A tryptophan on a strand of the target, followed by a short valine-glycine-serine loop, was the landmark of this binding site. The target was an SMI1/KNR4 family protein from Pseudomonadota, and the binder was a helical minibinder of 84 residues.

Target sequence: MTCYLFDQKSLPEGFQFPQSFLDVVGRDVLPDLQPWRFLCQSPKDADGWMLAVQRLYPTRKLVPFALWVGSDDVACFDGGGASDDPVVHYVHAYASAGWEDRGNVPNFGEWLKAATEQSASFKAQVDDQ

Starting binder: MSPSRTSLIALIVERNPGDEERALALAREFLGPDEDVERVARRYYQAVREGILTRAQVKFNLRRAYPEFSEEDRRIYRRILRLA

Every structure and every effect on binding described here was computed, not measured.

That tryptophan, the target's Trp68, met Phe60, Asn61 and Arg64 on the binder's fourth helix. The binder's third helix reached the target's Asp72, while its N-terminus lay along the target's His92, Tyr94 and Trp99. Each step edited the parent, meaning the best binder up to that point.

Step 1 was T6K+L53Y+R64M. Thr6 had grazed the target's Gly70, Ser71 and His92, Leu53 had rested on its Val69 and Gly70, and Arg64 had lain against its Trp68. Predicted binding was much weaker, and the variant could not be placed reliably. Larger side chains at 6 and 53 may have crowded the target's loop, but no single edit could be blamed.

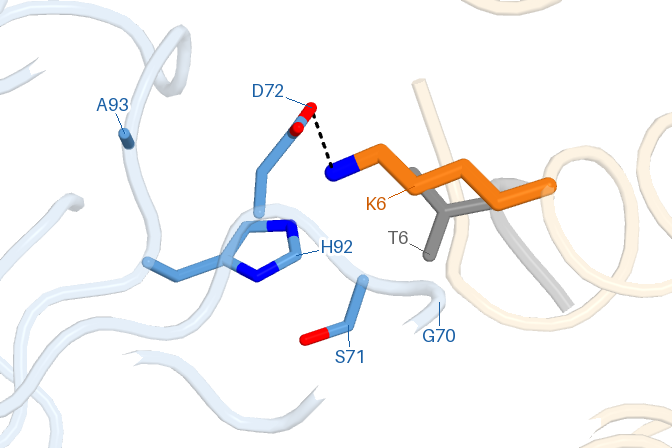
T6K near the target's Gly70, Ser71 and His92, with the old side chain gray, the new one orange and target residues blue. The close-ups each come from a single predicted structure, whose polar contacts are dashed; the text counts only contacts that most of the models share.

Step 2 tried D36E+L53V+F60D. Asp36 had brushed the target's Tyr94, Leu53 had covered its Val69 and Gly70, and Phe60 had nestled among its Trp68, Ser121, Phe122 and Gln125. The variant was predicted to bind far more weakly, with no dependable bound structure. F60D was a natural suspect, since burying a small charged group among aromatic rings is usually costly.

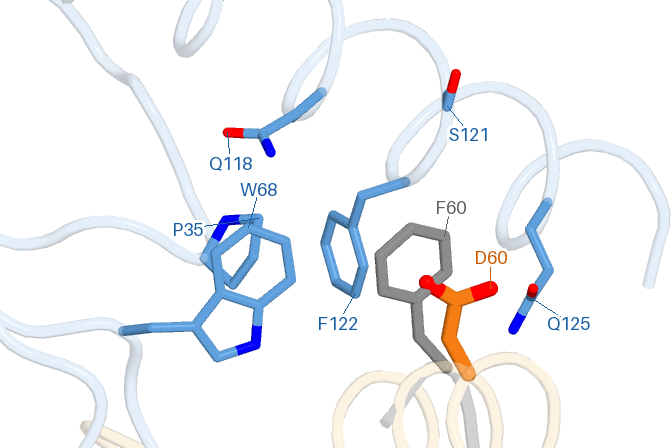
F60D laid onto the parent's pose, among the target's Trp68, Phe122 and Gln125.

In step 3, R39E+L53T+E68D, Arg39 had leaned on the target's Tyr94 and Leu53 on its Val69 and Gly70, while the binder's Glu68 had just reached the target's Trp99 and Arg102. Predicted binding fell sharply, and the docking became uncertain. Every variant that changed Leu53 had fared badly, which hinted that leucine suited this spot, though other edits always came along.

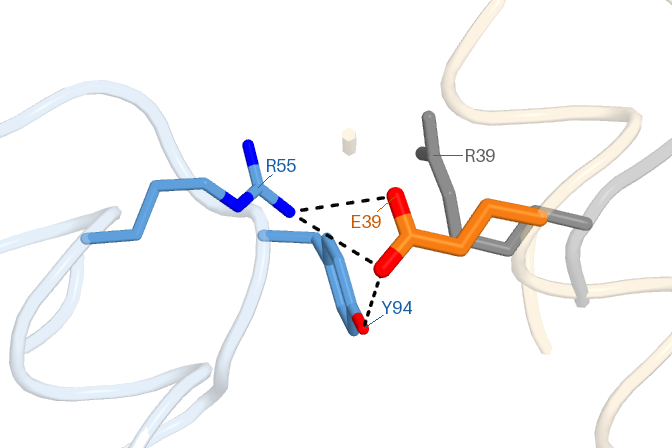
R39E beside the target's Arg55 and Tyr94.

Step 4 made P3Y+R43V+R64F. Pro3 had sat against the target's His92 and Trp99, and Arg64 against its Trp68. Arg43 had touched the target's Trp49 and formed a salt bridge with its Asp72. Predicted binding was much weaker, and no trustworthy complex emerged. Valine cannot make that salt bridge, and tyrosine may have been too large for the proline's place.

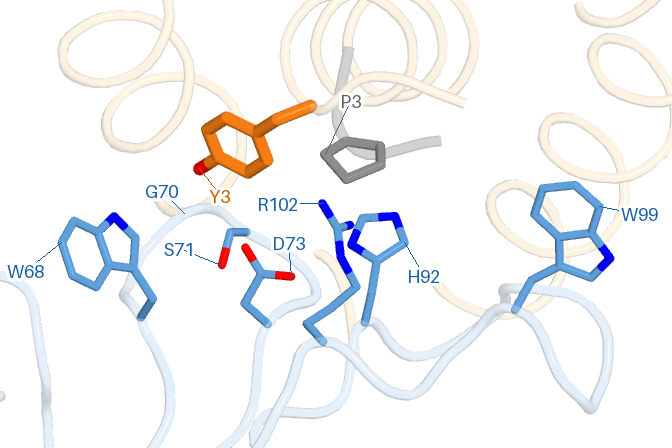
P3Y with the target's Trp68, His92, Trp99 and Arg102.

Step 5 combined M1W+S2V+Q57W. The backbone of Met1 had hydrogen-bonded to the target's His92, Tyr94 and Ser96, and Ser2 had touched its Trp99. Gln57 had fitted against the target's Pro35, Val69 and Phe122, bonding to the valine's backbone. This design was predicted to bind more weakly. Its position was unresolved, so crowding by the tryptophans remained a guess.

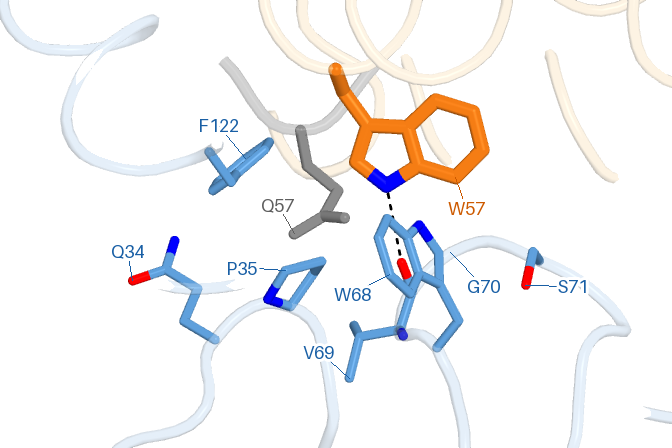
Q57W near the target's Pro35, Val69 and Phe122.

Step 6 was the single edit K59E, at a fourth-helix lysine that had only skimmed the target's Gln129. Predicted binding was far weaker, with no settled pose. So faint a contact did not explain the result, although added negative charge may have been unwelcome near this acidic target.

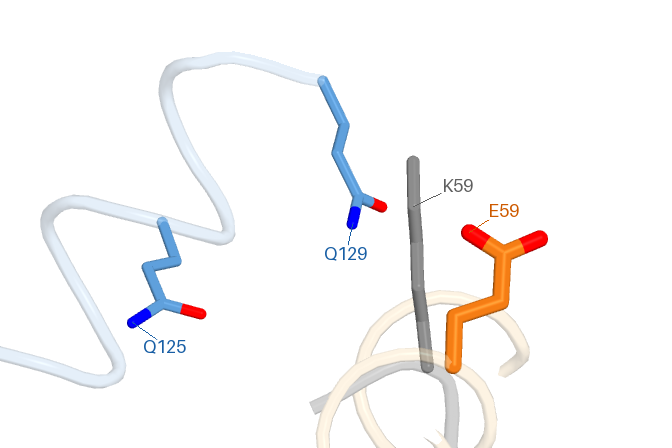
K59E beside the target's Gln125 and Gln129.

Step 7 introduced Y44H+A47Q+L62I. Tyr44, on the third helix, had lain against the target's Gly70 and Asp72, hydrogen-bonding to Asp72 and to the backbone of Gly70 and Ser71. Ala47 and Leu62 had made no lasting contact. Predicted binding was stronger, and this became the parent. His44 kept the packing and backbone bond at the target's Gly70, Gln47 lightly touched its Leu67, Val69 and Gly70, and Ile62 stayed clear. A smaller ring that could still hydrogen-bond may have fitted the loop better, but the edits were not separated.

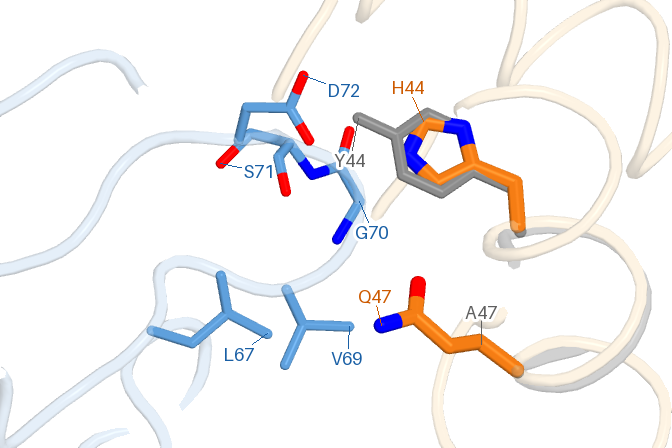
Y44H and A47Q along the target's Leu67, Val69, Gly70, Ser71 and Asp72.

Step 8, F60K, replaced the ring that in this parent lay among the target's Pro35, Trp68, Ser121, Phe122 and Gln125. The variant was predicted to bind more weakly. Lys60 still touched the target's Phe122 and Gln125 and bonded to the Phe122 backbone, but it lost the other contacts, and the binder's Ala56 came off Phe122. A thin, charged chain apparently could not fill this largely nonpolar patch as a ring did.

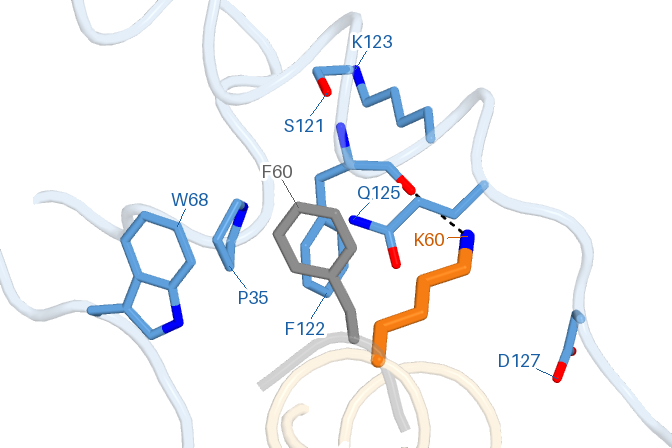
F60K among the target's Pro35, Trp68, Phe122 and Gln125.

Step 9 was S2T+R39W+E68Q. Ser2 had rested on the target's Trp99, and the binder's Glu68 had grazed that ring and the target's Arg102. Arg39 had touched the target's Tyr94 and, in this parent, paired with its Asp72. Predicted binding dropped steeply, leaving no reliable structure to inspect. Losing the arginine's salt bridge was one possible cause.

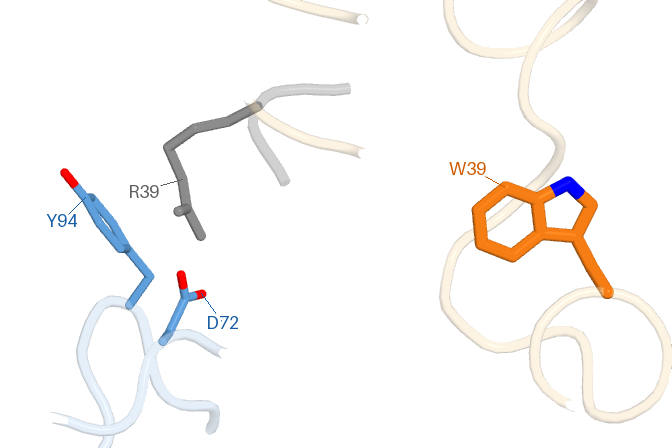
R39W laid onto the parent's pose, beside the target's Asp72 and Tyr94.

Step 10, R64K, changed the arginine lying on the target's Trp68. Predicted binding was about the same, so the parent stayed. Lys64 only brushed the ring. Elsewhere, the binder's Val40 met the target's Tyr94, and the binder's Arg39 drew near the like-charged target Arg55. Close packing at 64 seemed dispensable, at least with the positive charge retained.

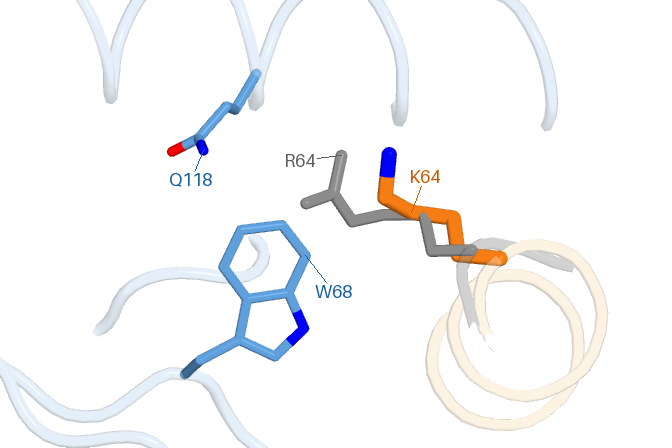
R64K next to the target's Trp68 and Gln118.

Step 11 tried M1V+S2F+R64N. The Met1 backbone had bonded to the target's His92, Tyr94 and Ser96, while Ser2 had touched its Trp99 and Arg64 its Trp68. The result was weaker predicted binding. Val1 and Asn64 held no stable contact, and Phe2 only grazed the target's His92. The binder's Pro3 left the target's Trp99, Phe60 left its Pro35, and Ala56 shifted from its Phe122 to its Val126. Release of the N-terminus probably contributed.

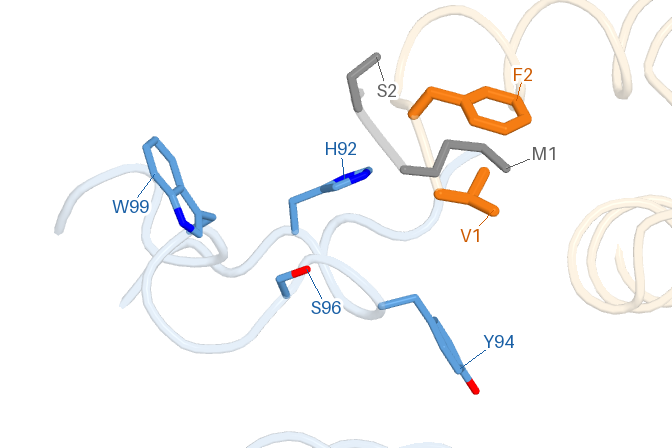
M1V and S2F by the target's His92, Tyr94, Ser96 and Trp99.

Step 12 made S4A+R5Q+R63K. Ser4 and Arg5, on the first helix, had no persistent target contact, and Arg63 had hydrogen-bonded to the target's Gln125. The design was predicted to bind much more tightly, and all three edits were carried forward. Ala4 and Gln5 stayed off the target, and Lys63 scarcely reached Gln125, so their own contacts did not explain the gain. New packing appeared elsewhere, with the binder's Val40, His44 and Glu68 meeting the target's Tyr94, Asp72 and Trp99, respectively. Alanine favors helices, so a steadier first helix may have helped the binder settle.

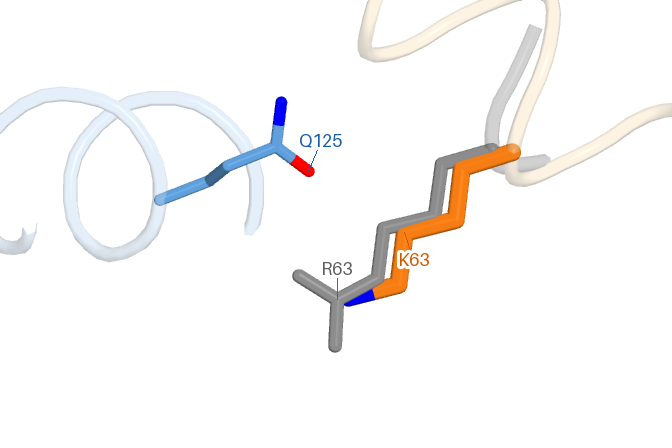
R63K beside the target's Gln125.

Step 13 was Q57I, at a glutamine that by then lay against the target's Gln34 and Phe122. Predicted binding grew stronger, and the edit joined the parent. Ile57 nestled against the target's Pro35, Val69 and Phe122. These are all nonpolar, so a compact hydrocarbon side chain likely matched them better than a polar amide.

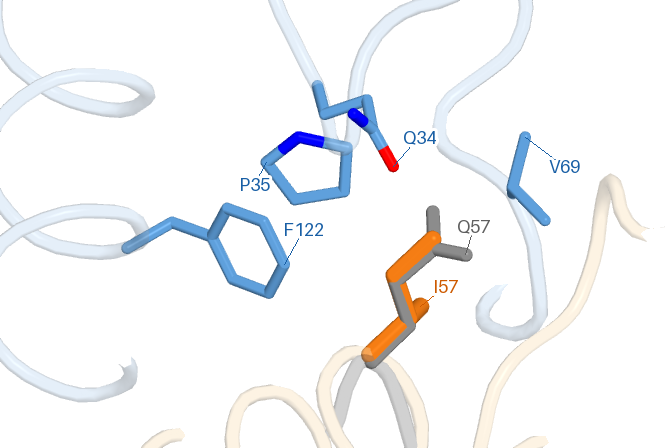
Q57I among the target's Gln34, Pro35, Val69 and Phe122.

Step 14 combined P3A+R39D+I57Y. Pro3 had touched the target's His92, Trp99 and Arg102, Arg39 its Tyr94, and Ile57 the nonpolar patch just described. Predicted binding was far weaker. Ala3 made only a backbone bond to the target's His92, while Met1 lost the target's Ser96 and Ser2 its Trp99. Yet Asp39 gained a salt bridge to the target's Arg55, and Tyr57 kept the patch and bonded to the target's Gln34. The new polar contacts apparently could not offset a disturbed N-terminus or the extra bulk at 57.

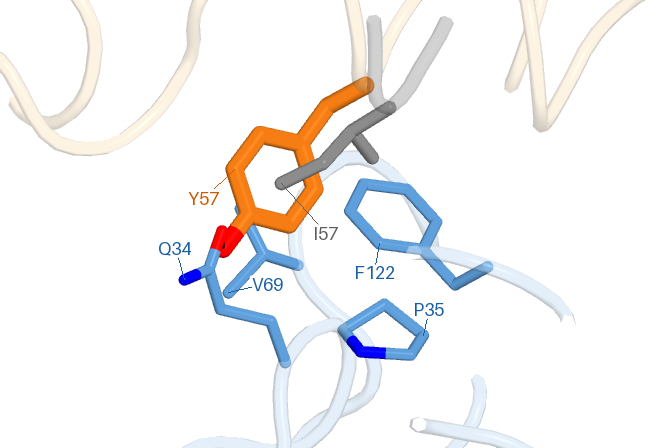
I57Y with the target's Gln34, Pro35, Val69 and Phe122.

Step 15, I57E, changed only the isoleucine seated on the target's Pro35, Val69 and Phe122. The variant was predicted to bind more weakly. Glu57 bonded to the target's Gln34 and still touched its Val69 and Phe122, but neither Glu57 nor Phe60 held its Pro35. A hydrogen bond probably did not repay the cost of putting a charge on a greasy surface.

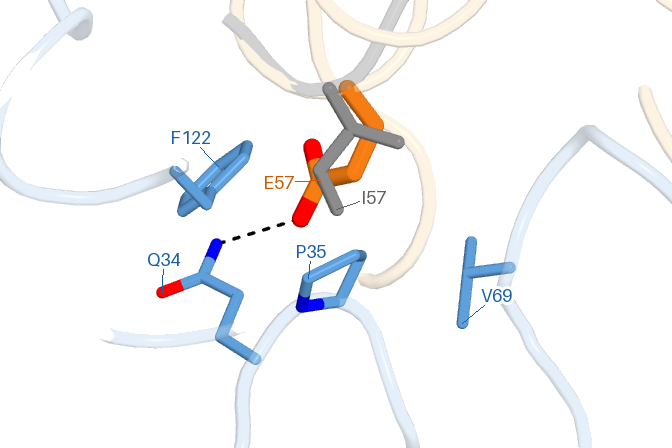
I57E against the target's Gln34, Pro35, Val69 and Phe122.

Step 16 was D36N, at a third-helix aspartate resting on the target's Tyr94. Predicted binding was essentially unchanged, and the edit was not kept. Asn36 made the same contact, suggesting that the charge mattered little there.

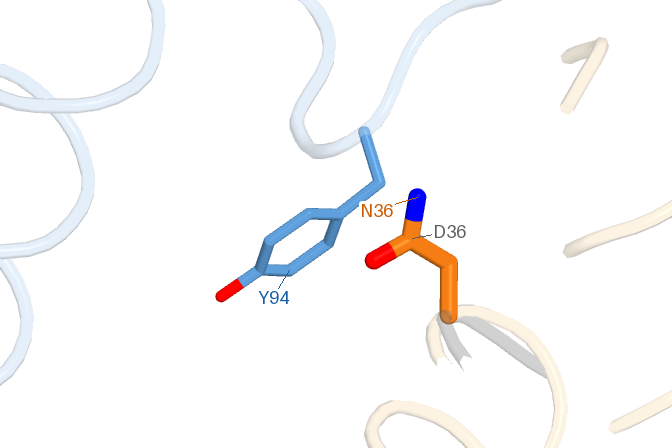
D36N beside the target's Tyr94.

Step 17 tried T6N. Thr6 had come to lie against the target's Ser71, Asp72 and His92, with a hydrogen bond to the histidine. Predicted binding stayed roughly level, and the parent was retained. Asn6 touched the target's Ser71 and bonded to its Asp72, which also gained a salt bridge from the binder's Arg39. The N-terminus gave up the target's Ser96 and some contact with its Trp99, so gains and losses may have cancelled.

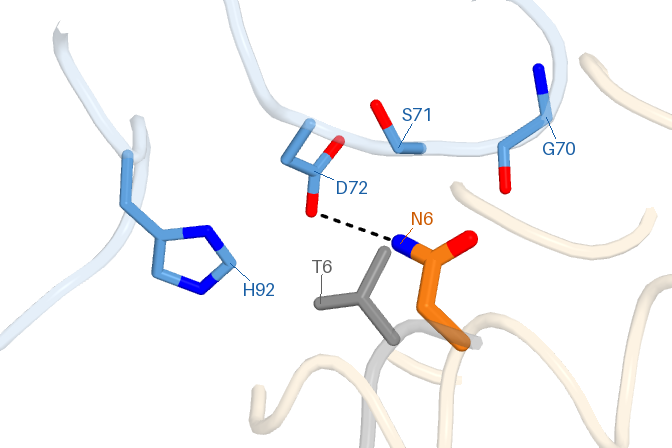
T6N near the target's Ser71, Asp72 and His92.

Step 18 made M1Y+H44N+I57Y. The Met1 backbone had bonded to the target's Tyr94 and Ser96, His44 had touched its Gly70 and bonded to its Asp72, and Ile57 had covered its nonpolar patch. The design was predicted to bind much more weakly. Tyr1 kept the target's Ser96 and bonded to its Asp72 but lost its Tyr94. Asn44 hardly reached the target's Gly70, and Tyr57 again bonded to its Gln34. Loss of the ring at 44 may have hurt, as may I57Y, which had now appeared in two poor variants but never alone.

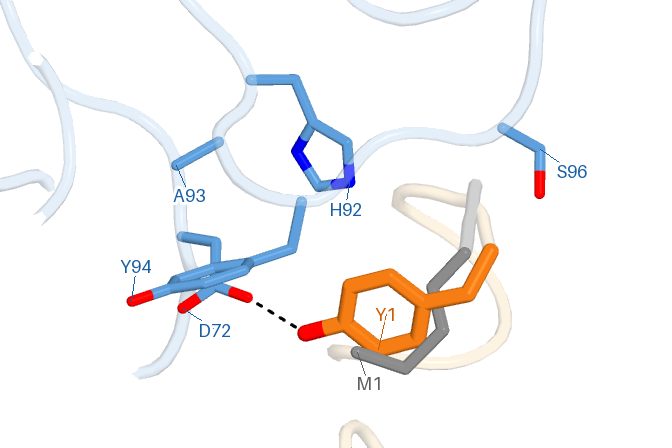
M1Y by the target's Asp72, Tyr94 and Ser96.

The best design overall came from step 13 and carried S4A+R5Q+Y44H+A47Q+Q57I+L62I+R63K. Its predicted binding was much stronger than the starting binder's, and its interface was modelled with confidence.

Final binder: MSPAQTSLIALIVERNPGDEERALALAREFLGPDEDVERVARRHYQQVREGILTRAIVKFNIKRAYPEFSEEDRRIYRRILRLA

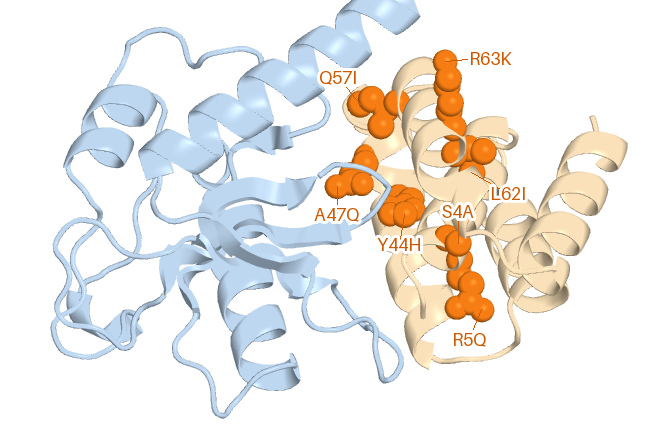
The whole final complex, with the target pale blue, the binder pale orange and side chains that differ from the start as orange spheres.

For this target, the predictions favored a nonpolar center on the binder's fourth helix: a compact isoleucine at 57 against the target's Pro35, Val69 and Phe122, and an aromatic ring at 60 between its Trp68 and Phe122. Beside them, Leu53 covered the target's Val69, and Asn61, which was never edited, hydrogen-bonded to its Trp68 and Val69. On the third helix, the favored design was more polar, with Arg43 and His44 engaging the target's Asp72 and Arg39 on its Tyr94. At the N-terminus, it kept the Met1 backbone bonded to the target's Tyr94 and Ser96, and the small Ser2 and Pro3 against its Trp99. The group of Ala4, Gln5 and Lys63 was strongly favored despite little direct contact, and conservative edits at 6, 36 and 64 were tolerated.

The predictions argued against glutamate at 57 or 59 and against a charged residue at 60. Less certainly, because these edits came in groups, they also disfavored aromatic residues at positions 1 to 3 or 57, and replacing Arg39, Arg43 or Leu53.